Engineer: The target is an antibiotic biosynthesis monooxygenase from Bacillaceae: MDRFGLFGKLTAKDGYGEQLASILLEASHAMKEVSGCELYVVSAAENEPDAVMVYEVWINEEAHKASLAMEATQNLIMQAKPIIAGMERISTFKPVGGKGL

The starting antibody Fv, numbered sequentially along each chain, is: VH: DVQLQESGPSLVKPSQTLSLTCSVTGDSVKIYIYSWIRKFPGNRLEYMGYVTYRGNTVYNPSLKSRISITRDTSKNQYYLDLNSVTTEDTATYYCANLVRGYWGQGTLVTVSA VL: DIVLTQSPATLSVTPGNSVSLSCRASQSVEYLLHWYQQKSHESPRLLIKAVRFRESGIPSRFSGSGSGTDFTLSINSVETEDFGMYFCQQSYPQYWTFGGGTKLEIK

Computed backbone of the complex, before any changes:
């Protein structure tokens, strides 16, 4: 019952936010094949055209840590690294339930 | 499944505007970056430009004065307009989502008097 | 513009042998270099994204390497279905380009 939730913000270099969002959306489609990933939502930031927000829910923290070694995650990192200006983990949490879970 | 389909005239006269439509099913033009690419006789590919999910465009500098890429998110379609065409614009035109690797079948457009 | 120069323009190979196709960028594209295959009468097919990540369904005999300005697509033990055109494509901000292509043909 110890689901792992995190809310992150990735900021692209000036003018590259939409390319970054597309890369993250492709990663989110790969998450459909990952049973440990329960939710992976990519959002464009409303007032920051180069910021992309990601809301994730995992069956546990170990599943999230294991995902960092996955080819889909490594592909995301390799594509995003040249265009990222910053990354921030805004929050982590323990999801207790809700619509979509 | 994602499908992209080009439609439009196969023959355009010099000096006219070439207008093509890409219809997208199984994916949303409101969400992804969508591109137009053309293949000339002799198998050379030219990237023409793209439109983003915010509606921003990036064009090939050599085409910038005469290209327009637009979209209609309610129809899940995006469009190419290429003004003032010449016979050198004869090519097979593709719509594509290059990030995801999806391409239309391509449509041959011949520019001829 | 970032110019991608592919070499050789044509590569003749006997099936079963291995080949390497070169793509050189006029300036660094870091890892934003992708490989496409186009067979006759077909649309281009994405083979490898971000230098080395094979797309789903792409055989393991295809591999990519390189970074920055020099990139290689390797095909180990070429099969008859591999013949066709190969293009590199860069997605470095802002303007995306294709290479001129390499034609892989039977020797």

Analyst: Every structure and outcome here is a prediction, not a measurement.

Engineer: With light Leu32Gln and light Phe53Ser, is binding stronger or weaker?

Analyst: Predicted weaker, so the start remains the incumbent. Light Leu32 rests against target Gln79 and Pro82, and light Phe53 against target Glu71, Gln74, Asn75 and Met78. The variant has no reliable pose; polar replacements may sacrifice that packing.

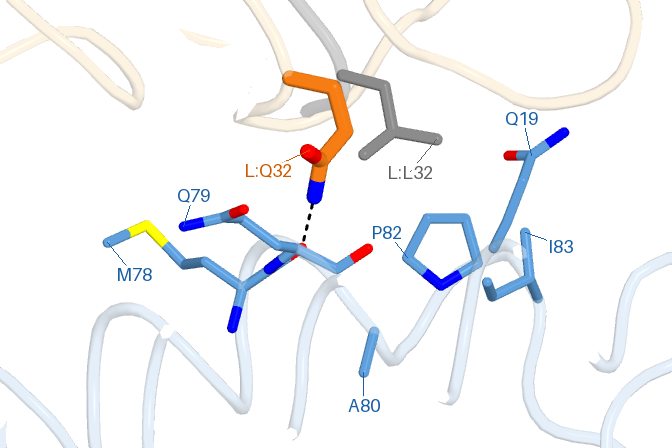
Light Leu32Gln, old side chain gray and new orange, with target residues including Gln79 and Pro82 in blue. These views use one predicted model apiece and draw its polar contacts as dashes; the text follows the consensus of the predictions, so the two can differ.

Engineer: Does binding rise after heavy Val99Ile and light Tyr31His?

Analyst: Yes, predicted binding rises, and both edits stay. Heavy Ile99 keeps target Ser22 but loses Glu26, while light His31 still meets target Met78. Heavy Val29 gains target Leu25, and heavy Ile31 replaces heavy Tyr53 against target Ala21. These shifts don't clearly explain the gain.

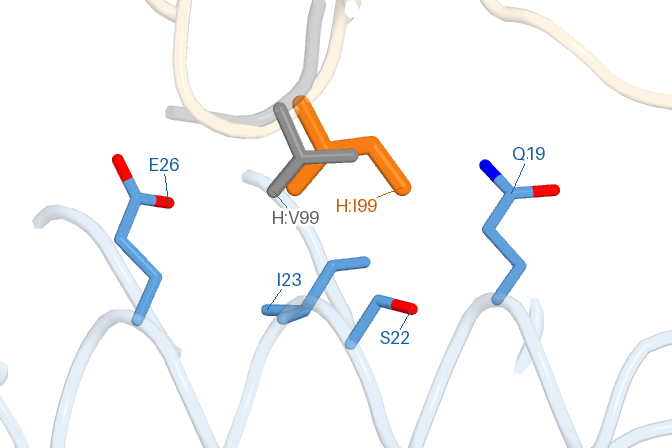
Heavy Val99Ile near target Ser22, Ile23 and Glu26.

Engineer: What happens to affinity with heavy Ile99Phe and light Leu32Asn?

Analyst: Predicted affinity falls, and the incumbent stands. No dependable pose emerges. Phenylalanine may crowd target Ser22, or asparagine may cover target Gln79 and Pro82 less well than leucine.

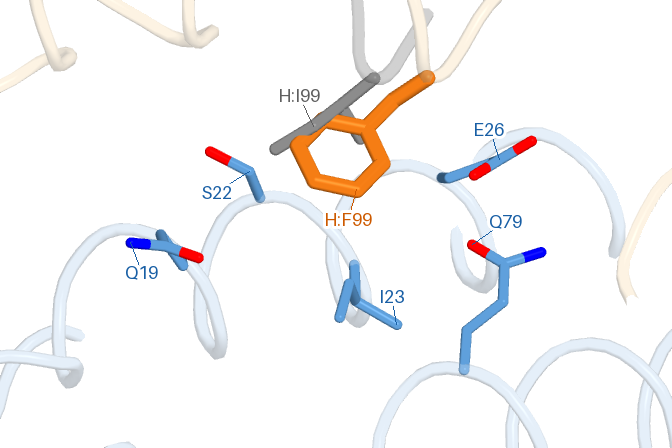
Heavy Ile99Phe near target Ser22, Glu26 and Gln79.

Engineer: Would light Ala50Pro with light Arg52Ile be a gain or a loss?

Analyst: Neither is predicted, so both are dropped. Proline turns glancing contacts with target Met78 and Gln79 into packing, and light Lys49 gains a backbone hydrogen bond with target Asn75. Isoleucine loses the arginine's faint contacts. Added contacts need not improve a design.

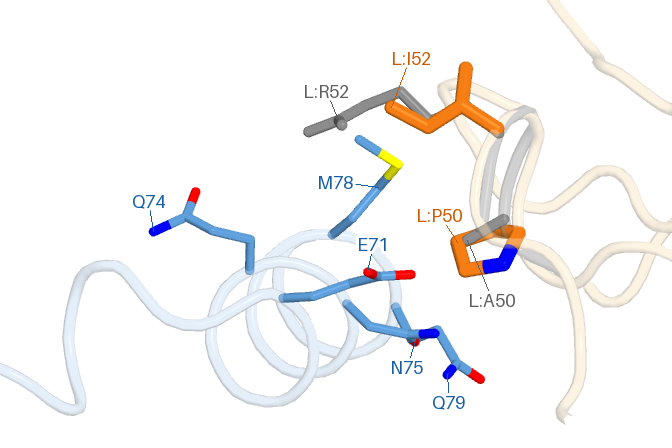
Light Ala50Pro and Arg52Ile near target Asn75, Met78 and Gln79.

Engineer: Could heavy Tyr53Trp with light Ser91Gly boost binding?

Analyst: No, computed binding stays level, and the incumbent holds. Tryptophan trades a backbone hydrogen bond with target Glu18 for packing. Glycine loses one with target Gln19, and light Tyr92 leaves target Pro82.

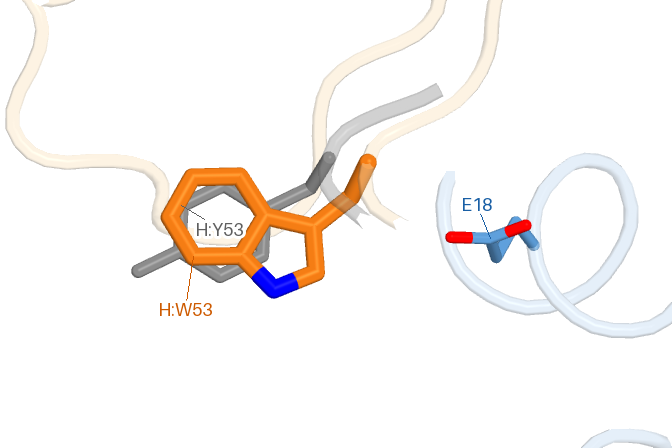
Heavy Tyr53Trp beside target Glu18.

Engineer: Is binding increased, decreased or unchanged by light Pro93Gly and light Gln94Leu?

Analyst: Increased in the prediction, making this the incumbent. Glycine gives up proline's packing against target Tyr16 and Ile83. Leucine keeps glutamine's contact with target Tyr16 and adds Gly15, while light Leu94 and Tyr92 both gain backbone hydrogen bonds with target Tyr16. A more flexible loop may settle better here.

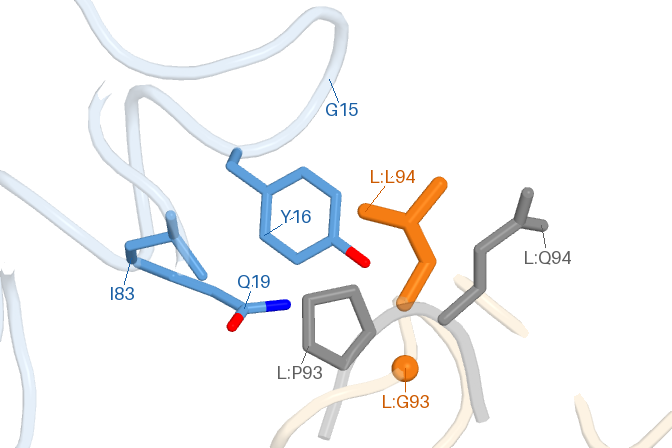
Light Gln94Leu and Pro93Gly near target Gly15, Tyr16 and Gln19.

Engineer: Stronger or weaker with heavy Tyr34Trp and heavy Val58Leu?

Analyst: Predicted stronger, and both carry forward. Neither position steadily touches the target, before or after. However, heavy Tyr32 and Ile99 gain packing against target Glu26, and heavy Asn56 against target Glu18, suggesting an indirect effect on loop shape.

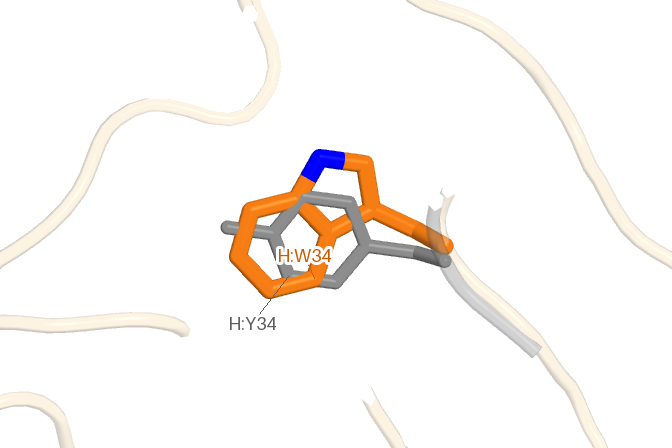
Heavy Tyr34Trp, with no target residue close enough to show.

Engineer: Does binding rise after heavy Ile31Ala and light Trp96Leu?

Analyst: No, modelled binding stays flat, so neither is kept. The smaller side chains give up packing against target Leu25 and Gln19, respectively. New contacts may compensate: heavy Ile99 reaches target Ile23, and light Ala50 reaches target Met78.

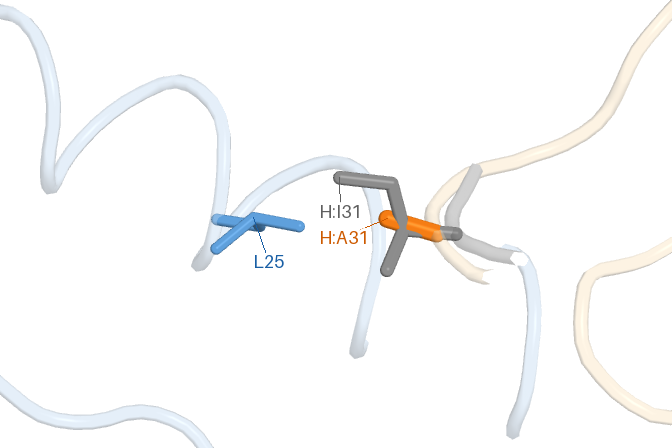
Heavy Ile31Ala beside target Leu25.

Engineer: What happens to affinity with heavy Ile33Lys and heavy Arg54Lys?

Analyst: Predicted affinity falls sharply, and the incumbent stays. Heavy Ile33 lies against target Glu18 and Gln19, while heavy Arg54 forms a salt bridge with target Glu18 and hydrogen-bonds to the backbone of target Ala45. The variant cannot be placed reliably. Despite its suitable charge, lysine may reproduce neither isoleucine's shape nor arginine's bonding geometry.

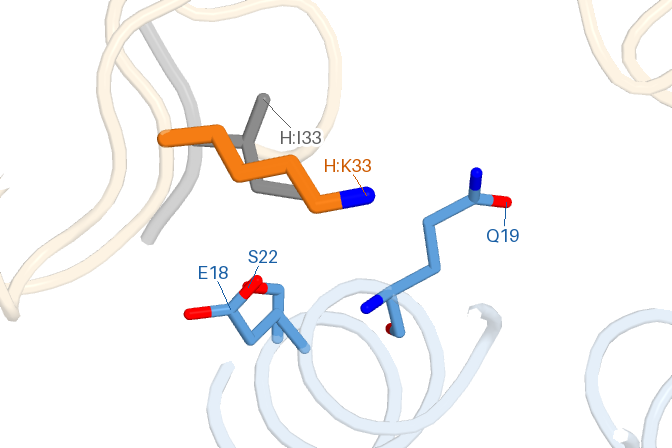
Heavy Ile33Lys, overlaid on the earlier pose, near target Glu18, Gln19 and Ser22.

Engineer: Would heavy Tyr32Asp with heavy Thr52Ser be a gain or a loss?

Analyst: A predicted gain, giving a new incumbent. Aspartate loses tyrosine's hydrogen bonds to target Glu26 and His29 but makes one to Ser22 and still touches Leu25. Serine preserves threonine's hydrogen bond to target Glu18. Heavy Tyr50 adds another there, and heavy Ile33 gains target Ser22. Smaller side chains may allow a better fit, although heavy Arg54 and Arg100 lose their salt bridges.

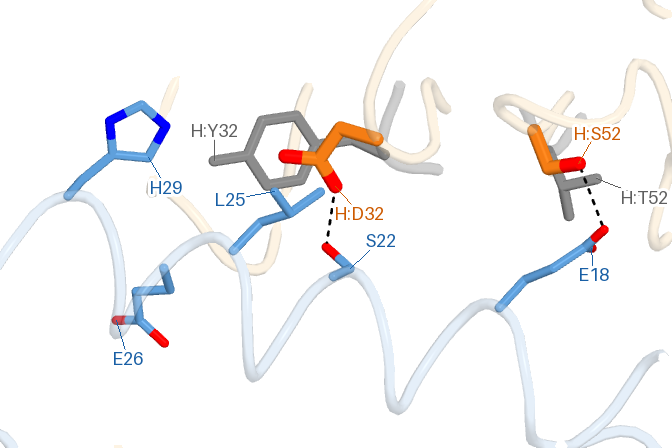
Heavy Tyr32Asp and Thr52Ser near target Glu18, Ser22 and Leu25.

Engineer: Could heavy Asp32Tyr with light Arg52Ala boost binding?

Analyst: No, it is expected to reduce binding, so both are discarded. Tyrosine recovers its bonds to target Glu26 and His29, and heavy Arg54 its salt bridge, but heavy Tyr50 leaves target Glu18. Alanine removes only a faint contact with target Met78, so the tyrosine is suspect, though not isolated.

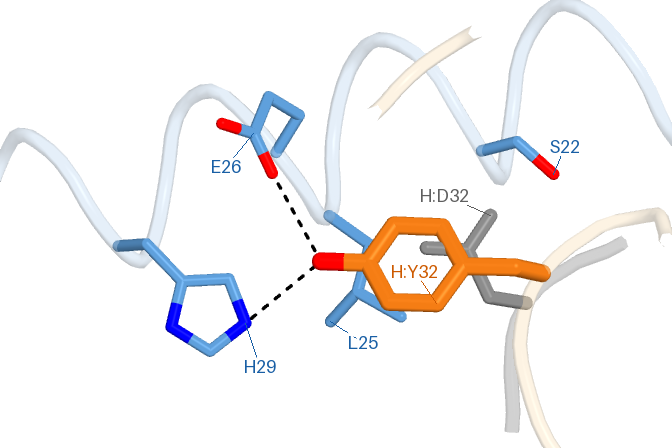
Heavy Asp32Tyr near target Ser22, Glu26 and His29.

Engineer: How would you classify binding with heavy Ser52Phe and light Phe53His?

Analyst: Greatly decreased in the prediction, leaving the incumbent in place. No trustworthy pose results. Phenylalanine cannot make serine's side-chain hydrogen bond and may crowd target Glu18, while histidine offers less nonpolar surface to target Met78 and its neighbours.

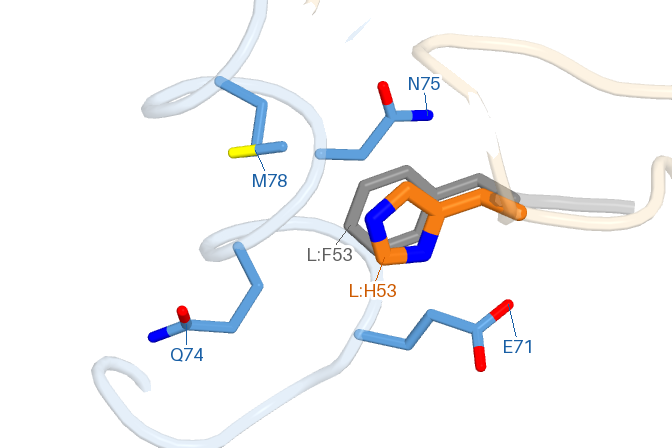
Light Phe53His, overlaid on the earlier pose, near target Glu71, Gln74, Asn75 and Met78.

Engineer: Stronger or weaker with heavy Asp32Tyr and light Gly93Lys?

Analyst: Predicted weaker, so neither stays. Lysine, like glycine, only grazes target Tyr16. Tyrosine hydrogen-bonds to target His29 instead of Ser22. Again heavy Tyr50 leaves target Glu18, and heavy Ile33 loses packing against target Ser22, suggesting that aspartate supports those neighbouring contacts.

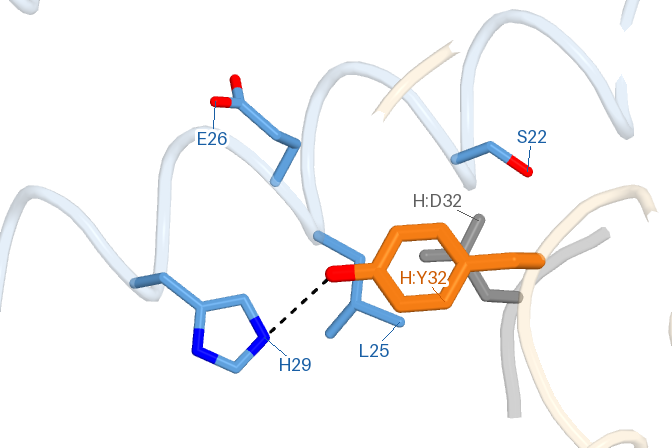
Heavy Asp32Tyr near target Ser22, Leu25 and His29.

Engineer: Does binding rise after light Leu32Phe and light Phe53Tyr?

Analyst: No, computed binding falls steeply, and the incumbent holds. Light Phe32 adds target Met78 to leucine's contacts, while light Tyr53 loses target Gln74 and Met78. At target Glu26, light Lys49 loses packing and heavy Arg100 regains a salt bridge. The bulkier rings may compete for room around target Met78.

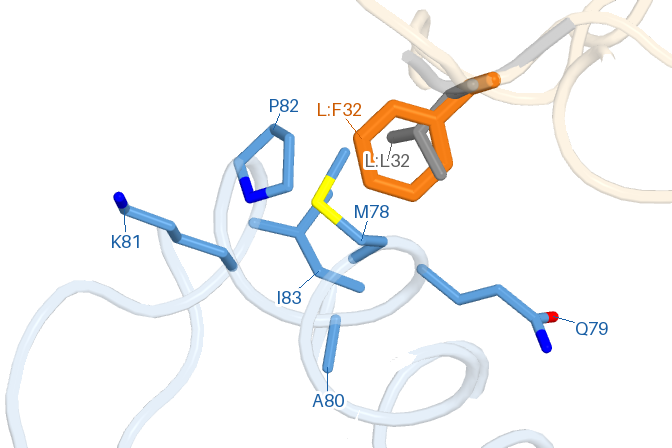
Light Leu32Phe near target Met78, Gln79 and Pro82.

Engineer: What happens to affinity with light Phe53Tyr and light Leu94Asn?

Analyst: Predicted affinity falls, and both are dropped. Tyrosine keeps phenylalanine's contacts this time. Asparagine only brushes target Tyr16, losing leucine's packing against Gly15 and Tyr16 and its backbone hydrogen bonds with Tyr16 and Gln19. Packing around target Glu18 also thins. The asparagine looks costlier, but the edits are not separated.

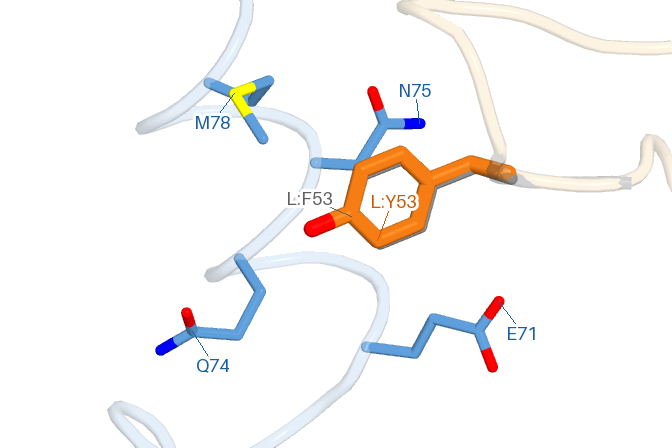
Light Phe53Tyr near target Glu71, Gln74, Asn75 and Met78.

Engineer: Which design is best overall?

Analyst: The one carrying heavy Tyr32Asp, Tyr34Trp, Thr52Ser, Val58Leu and Val99Ile, with light Tyr31His, Pro93Gly and Gln94Leu. Its interface is confidently modelled, and its predicted binding is far better than the start's: VH: DVQLQESGPSLVKPSQTLSLTCSVTGDSVKIDIWSWIRKFPGNRLEYMGYVSYRGNTLYNPSLKSRISITRDTSKNQYYLDLNSVTTEDTATYYCANLIRGYWGQGTLVTVSA VL: DIVLTQSPATLSVTPGNSVSLSCRASQSVEHLLHWYQQKSHESPRLLIKAVRFRESGIPSRFSGSGSGTDFTLSINSVETEDFGMYFCQQSYGLYWTFGGGTKLEIK

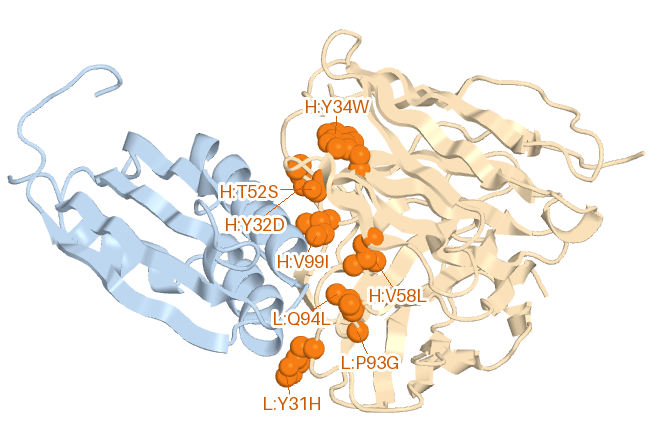
The final complex, target pale blue and binder pale orange, with changed side chains as orange spheres.

Engineer: What does this target want from a binder?

Analyst: The predictions favor hydrogen-bond donors around target Glu18, from heavy Tyr50, Ser52 and Asn56, and a short acceptor, heavy Asp32, at target Ser22. They favor branched nonpolar side chains at heavy 33 and 99 along that helix, leucine at light 94 against target Gly15 and Tyr16, and light Leu32 and Phe53 along the target stretch from Glu71 to Pro82.

Because the edits come in pairs, individual blame is tentative. Still, the predictions favor avoiding aromatic rings at heavy 32, 52 and 99 or light 32, lysines at heavy 33 and 54, and more polar replacements at light 32, 53 and 94.